A minibinder against pyridoxal phosphate homeostasis protein

The target is a eukaryotic pyridoxal phosphate homeostasis protein: MSAGSGQVASALKCVLEKAAAAAQRSGKDNKPRVVAVSKTKPVEAIREAYEAGQRHFGENYVQEITDKAPELPDEIAWHFIGHLQSNKAKALLDKVPNLGLVETVDTEKLANKLNNAVEQLGRPPLAVFVQVNTSGEDTKYGVEPSDCTKLAQHIKDSCGHLRFAGLMTIGQPDYSSKPENFECLERCRQEVCEKLKLQPSDIELSMGMSQDYEQAIEMGSTNVRVGSTIFGARDYAKWTERPRDKEQEPADSDSS

The starting binder has 64 residues: EESEEERRERRRRRRRRKRVYRRVFEEWLNDEEWRRSYADGNSFKAQQRWRRRMEELEEEEERQ

In silico complex, binder last:
């Protein structure tokens, strides 16, 4: 019997139970979704989670998701949760027809590229989250809170093939999160909804990861991204190379 | 190799697909229940409805 048989399913069940309990403790009607973060994991681990009932999976890298998705069921709702370069938007959408959500939109340029690609490919409208830098520090990714509404407005007014569905944060640059990060995203949602005449119940908050998803849910998260708690620390060797190392040197092996 | 007739058929299919896409998009714009089903994060069923509608209309226009 393989070492992965049943372990992923059991960990997933535990995460789902804890997420449900956190939602109940919060007293909020936020009904959180658990996204199983599958970056660096083999198809077999993803399939085990799928067979246990999981339908939402998150991936960080275009090449990895485009290599893995064709080997997995069409019923998976993929989330792209990594940084997406604008010039890769069309290839991602073309090669992953069941990509349901891009959580990391932080520029008008990327939003426009996604919108045009959806139309050109004849795809159904794509849900997107605006990524917000809630850290109070300069970072590479995420709009400043003060620019969040402007980007959301741009998507709503100019990107008819996208659906502005929510906001997302990774917390601090080192992926640790504090209550202040979650509060900041909530305030951004309030401002967006007031300015754009939207209902807060229609706008998701994607916040909370393996170390803090219960607290994030208690503070109103509707979408948590849990990886190692579900799949363990072991990574598939092909996907564990640092992106810089792969870009600088030719790969000597392939996963396919 | 692709013949001249095959190239003409491919262009006809491409034009038909573009017309059908516009029709489906307009149907979606005018169907609040369908748009609300996407509130569940682009659920599989909402996407399947889109694909089925594209196929239905492509077949309909091909027959005419």
């Amino acid at each position: 019997m393989s070492a992965g048989s049943g372990q992923v399913a059991s960990a997933l069940k535990c995460v789902l139970e804890k997420a449900a309990a956190a939602a109940q403790r919060s007293g909020k009607d936020n009904k959180p979704r658990v996204v199983a973060v599958s970056k660096t994991k083999p198809v077999e681990a993803i399939r085990e989670a799928y067979e246990a009932g999981q339908r939402h999976f998150g991936e960080n890298y275009v090449q990895e998701i485009t290599d893995k998705a064709p080997e997995l069921p069409d019923e998976i709702a993929w989330h792209f949760i990594g940084h997406l370069q604008s010039n890769k938007a069309k290839a991602l959408l073309d090669k992953v027809p069941n990509l349901g959500l891009v959580e990391t939109v932080d520029t008008e340029k990327l939003a426009n590229k996604l919108n045009n690609a959806v139309e050109q490919l004849g795809r159904p409208p794509l849900a997107v989250f605006v990524q917000v830098n809630t850290s109070g520090e300069d970072t590479k990714y995420g709009v400043e809170p003060s620019d969040c509404t402007k980007l959301a407005q741009h998507i709503k007014d100019s990107c008819g093939h996208l659906r502005f569905a929510g906001l997302m944060t990774i917390g601090q640059p080192d992926y640790s999160s504090k209550p202040e990060n979650f509060e900041c995203l909530e305030r951004c949602r309030q401002e967006v909804c007031e300015k754009l005449k939207l209902q807060p119940s229609d706008i998701e908050l994607s916040m909370g990861m393996s170390q803090d998803y219960e607290q994030a849910i208690e503070m109103g998260s509707t979408n948590v991204r849990v990886g190692s708690t579900i799949f363990g620390a072991r990574d598939y060797a092909k996907w564990t190379e640092r992106p810089r190392d792969k870009e600088q040197e030719p790969a000597d092996s392939d996963s396919s | 190799e692709e013949s001249e007739e095959e190239r003409r058929e491919r262009r006809r299919r491409r034009r038909r697909r573009k017309r059908v896409y516009r029709r489906v998009f307009e149907e979606w714009l005018n169907d609040e229940e369908w748009r609300r089903s996407y509130a569940d994060g682009n659920s599989f069923k909402a996407q399947q409805r889109w694909r089925r509608r594209m196929e239905e209309l492509e077949e309909e226009e091909e027959r005419q």

The site centres on the target's G122-R123-P124-P125 loop, with E119 and H161 on one flank and D74, E75 and G100 on the other. Three binder helices meet it, mainly through aromatic side chains. All structures and effects described here are computed predictions, untested by experiment.

The first candidate is A39D/N42L/F44Y. Binder A39 grazes target R163, N42 hydrogen-bonds to the target's G100 backbone, and F44 lies against target D74 and E75. Predicted binding is unchanged. D39 gains a salt bridge to R163 while L42 loses the hydrogen bond, so the two may cancel. The starting design remains the current lead.

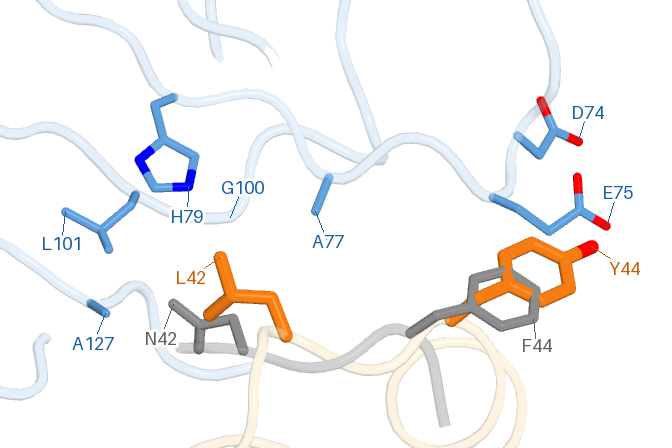
N42L/F44Y near target D74, E75 and G100, with old side chains gray, new ones orange and target residues blue. Each close-up shows one of several predicted models, with close polar atoms joined by dashes; some don't hold up in repeat predictions, and the text doesn't count them.

Y21N/F44N exchanges two rings for short amides. Binder Y21 touches target E119 and G122 and hydrogen-bonds to H161, while F44 meets the acidic pair. The modelled interface deteriorates. The binder cannot be placed reliably, so lost aromatic packing is only a plausible explanation.

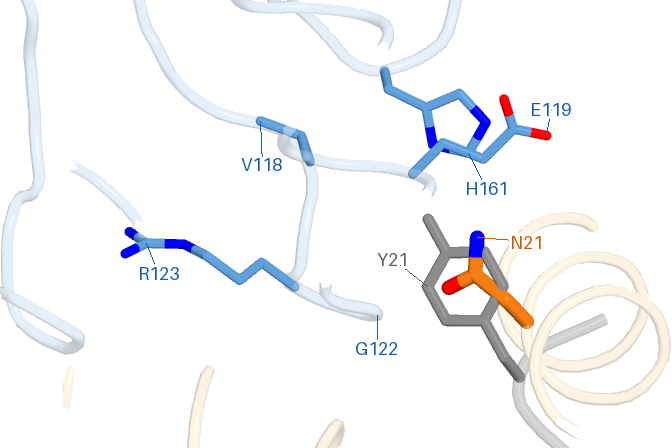
Y21N beside target E119, G122 and H161.

In F44Y/Q47Y, tyrosines replace the binder residues facing target D74/E75 and P124, respectively. The pair is predicted to be harmless, but brings no gain and is not kept. The pose is too uncertain to say what either ring touches.

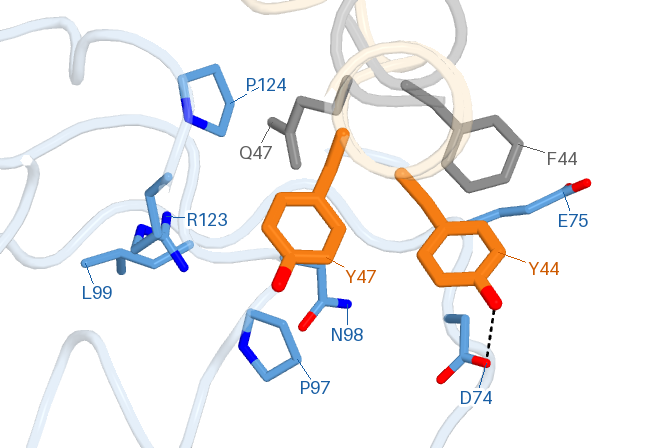
F44Y/Q47Y with target D74, E75, P97 and P124.

R17A/Y38W/N42V alters binder R17, which brushes target L121 and G122; Y38, which touches target P124 and P125 and has a backbone hydrogen bond with R163; and N42, bonded to target G100. Predicted binding stays level. A17 has no lasting contact, W38 keeps the prolines but loses R163, and V42 meets target H56, G100 and L101. New packing may offset the lost hydrogen bonds.

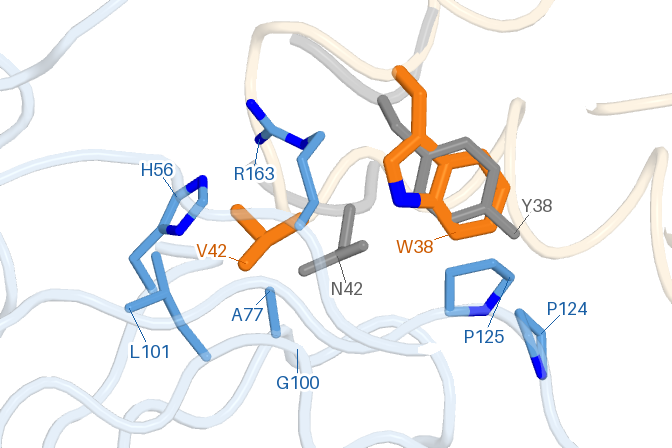
Y38W/N42V among target H56, G100, P124 and P125.

Next comes F25T/W28K/N42H, at binder positions touching target H161, P125 and G100, respectively. Predicted binding is reduced. No dependable pose emerges, though stripping two large rings from helix 1 probably costs nonpolar contact.

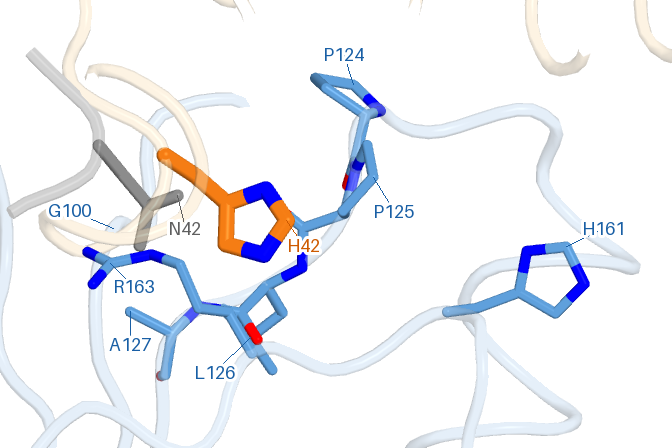
N42H, overlaid on the earlier design's pose, near target G100 and R163.

F44L/Q47A shrinks the binder side chains resting on target D74/E75 and P124. This is predicted to be harmful. The placement is again uncertain, but since tyrosines are tolerated at both positions, helix 3 may need bulk here to reach the target.

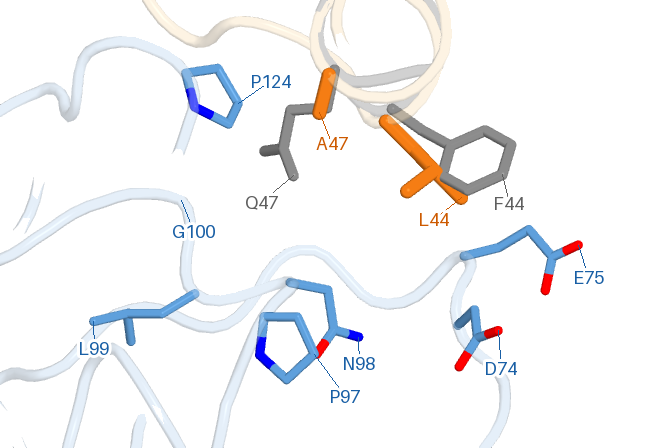
F44L/Q47A, overlaid on the earlier design's pose, near target D74, E75 and P124.

R17H/W50F changes the binder's lightly engaged R17 along with W50, which covers target R123 to P125 and hydrogen-bonds to the G122 backbone. The modelled interface improves, making this the current lead. The binder shifts, and H17 hydrogen-bonds to the backbone of target E119 and Q120. F50 gives up the indole's hydrogen bond but lies against G122, R123 and P124. A compact histidine may hold the end of the target helix better than a flexible arginine, although the two effects are not separated.

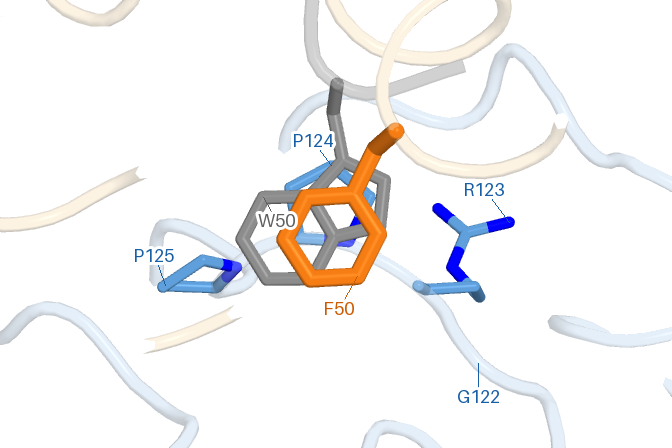
W50F against target G122, R123, P124 and P125.

S43V/R52A replaces two residues in binder helix 3, neither in regular contact with the target. Predicted binding is greatly improved, and both replacements are carried forward. V43 settles against target A77, N98 and G100, binder Q47 gains contact with target P97 and R123, and A52 stays out of the interface. Valine plausibly fills a small patch that serine leaves uncovered, while alanine may favor the helix; neither is tried alone.

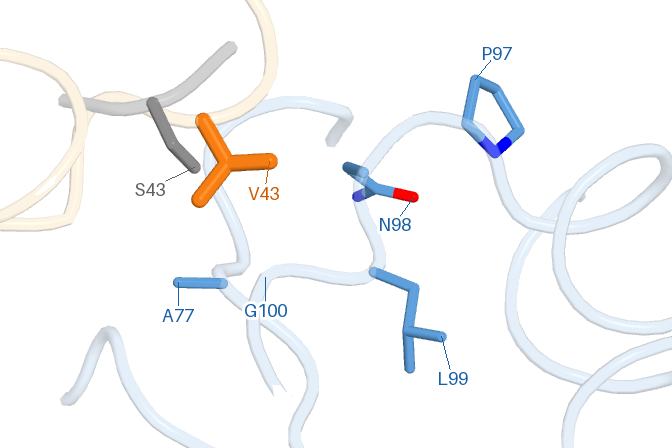
S43V beside target A77, N98 and G100.

L29M/F44Y/Q47Y revisits the tyrosine pair. Binder L29 has no persistent contact, F44 now touches only target D74, and Q47 meets target P97, R123 and P124, with a hydrogen bond to the P97 backbone. The combination is predicted to be helpful and becomes the current lead. Y44 spans target D74, P97 and N98, and Y47 rests on P97 and R123. M29 remains unengaged, and binder Y38 loses a hydrogen bond to the target's P125 backbone. Aromatic faces suit proline rings, which may explain the gain. The same pair was neutral earlier, so the intervening changes, or M29, probably matter.

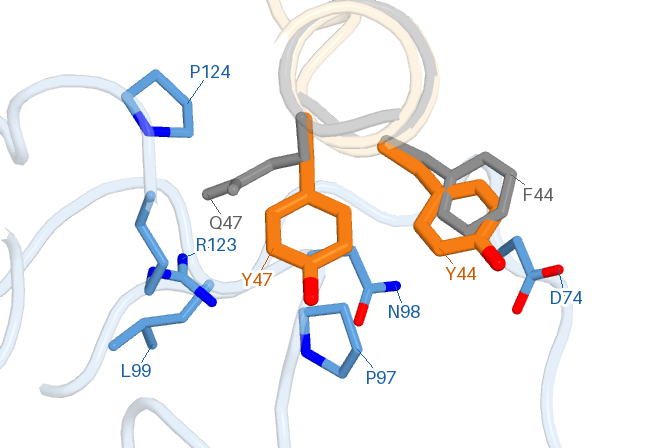
F44Y/Q47Y around target D74, P97, N98 and R123.

Y44K/F50W puts lysine in place of the binder ring spanning target D74, P97 and N98, and restores tryptophan where F50 covers target G122 to P124. The modelled interface deteriorates sharply. K44 retains only D74, with no salt bridge evident. W50 regains its G122 hydrogen bond and binder Y21 picks up target R123, but binder R51 loses its bond to the target's L121 backbone. Uncovering P97 and N98 is a likely cost, though this candidate alone cannot apportion the loss.

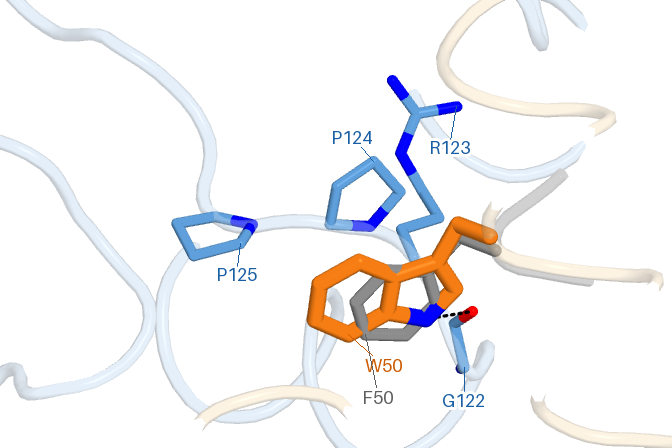
F50W alongside the target loop from G122 to P125.

In R14V/Y38F, the outgoing binder arginine skims target Q120 and the tyrosine touches target P124. Predicted binding is reduced. V14 finds no stable partner, and F38 contacts target G100 instead of P124. The hydroxyl may help orient a ring of this size, but tryptophan was tolerated earlier, and losing R14 could also contribute.

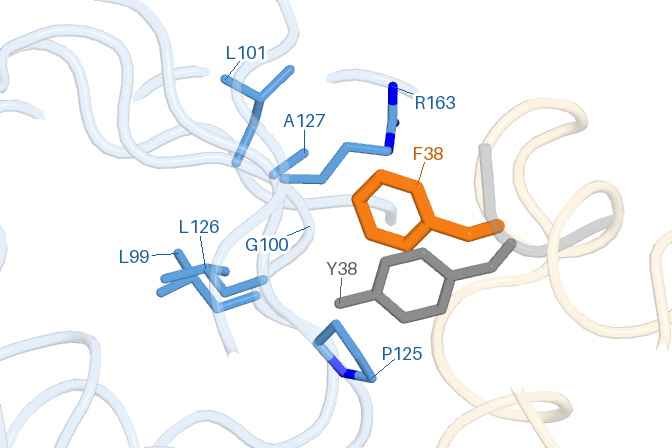
Y38F near target G100, P125 and R163.

N42H/F50W combines a replacement at binder N42, now disengaged, with another at F50 on the target's central loop. Predicted binding is unchanged, and the current lead stands. H42 makes no lasting contact, while W50 again bonds to target G122 and covers R123 to P125. Either ring therefore seems acceptable, which suggests that Y44K drove the large loss with Y44K/F50W.

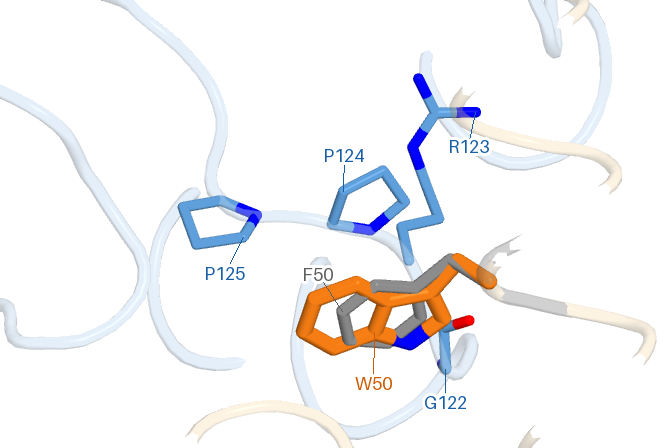
F50W with target G122, R123, P124 and P125.

R10E/R22K changes two arginines in binder helix 1 that have no consistent target partner. The replacements are predicted to be harmless but are not adopted. Neither new side chain engages the target, presumably why even a charge reversal is tolerated.

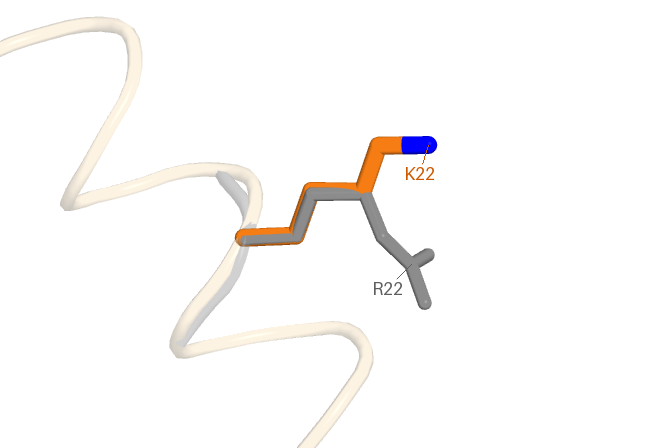
R22K, with no target residue near enough to draw.

W28S/A39D alters binder W28, lying across target P124 and P125, and A39, in glancing contact with target R33 and R163. The modelled interface deteriorates. Neither new residue holds a contact, so the earlier D39 salt bridge does not recur. Binder W34 reaches P124 as Y38 loses it, apparently too little to replace the missing indole.

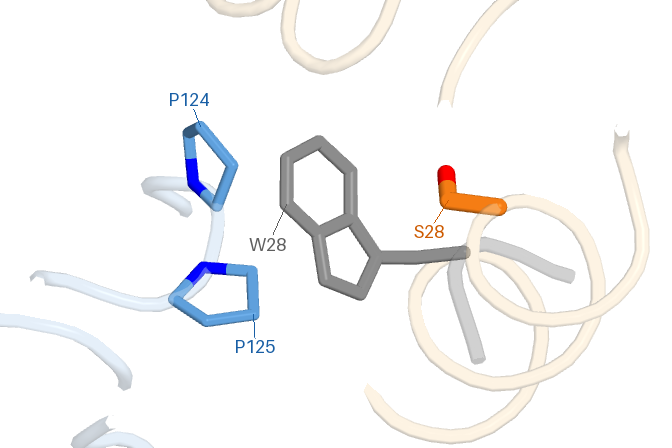
W28S opposite target P124 and P125.

R14Y/H17N/Y47N changes binder R14 at the edge of target Q120, H17 bonded to the target's E119 backbone, and Y47 against target P97 and R123. Predicted binding is greatly reduced. Y14 and N17 make no stable contacts. N47 hydrogen-bonds to the P97 backbone and touches target P124, which seemingly cannot repay the combined loss of the ring's packing and the histidine's bond.

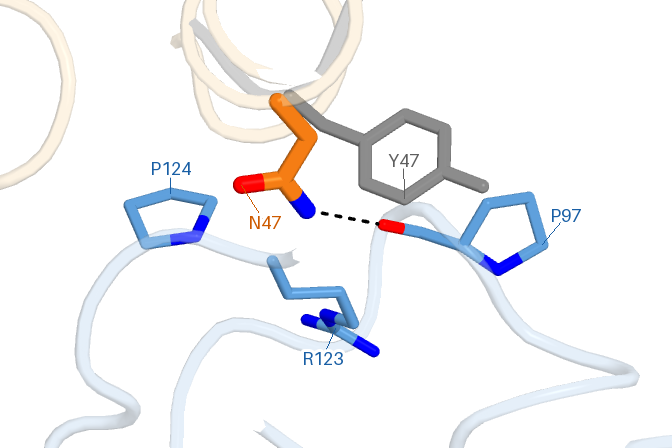
Y47N beside target P97, R123 and P124.

The best design overall carries R17H/L29M/S43V/F44Y/Q47Y/W50F/R52A, with a confidently modelled interface and predicted binding greatly improved over the start: EESEEERRERRRRRRRHKRVYRRVFEEWMNDEEWRRSYADGNVYKAYQRFRARMEELEEEEERQ

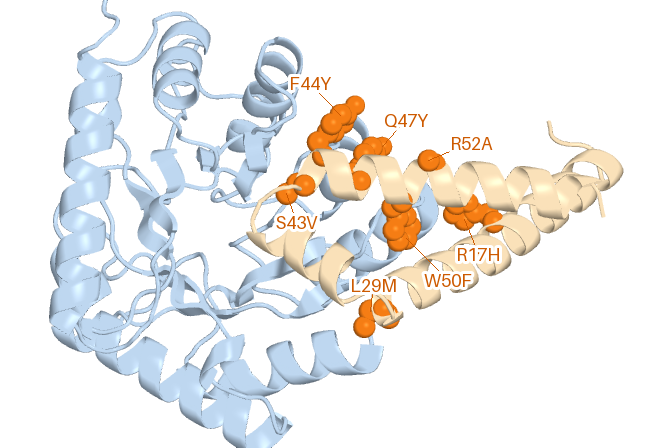
The final complex, with the target pale blue, the binder pale orange and side chains that differ from the start as orange spheres.

The predictions favor a binder that covers this target's loop prolines with aromatic rings and offers hydrogen bonds to its exposed backbone. Binder F25, W28, Y38 and F50 surround target P124 and P125, with tryptophan also acceptable at 50. Tyrosines at binder positions 44 and 47 cover target P97, and a small nonpolar valine at 43 fits against target A77, N98 and G100. Binder H17 bonds to the backbone of target E119, Y21 to that of R123, and R51 to those of L121 and G122.

Because replacements always came in groups, these individual preferences are inferences. The predictions disfavor trading the rings at binder positions 21, 25, 28, 44 and 47 for small polar or charged side chains, even lysine beside target D74, and they suggest caution with H17N and Y38F. Binder positions 10, 22 and 42 appear more forgiving.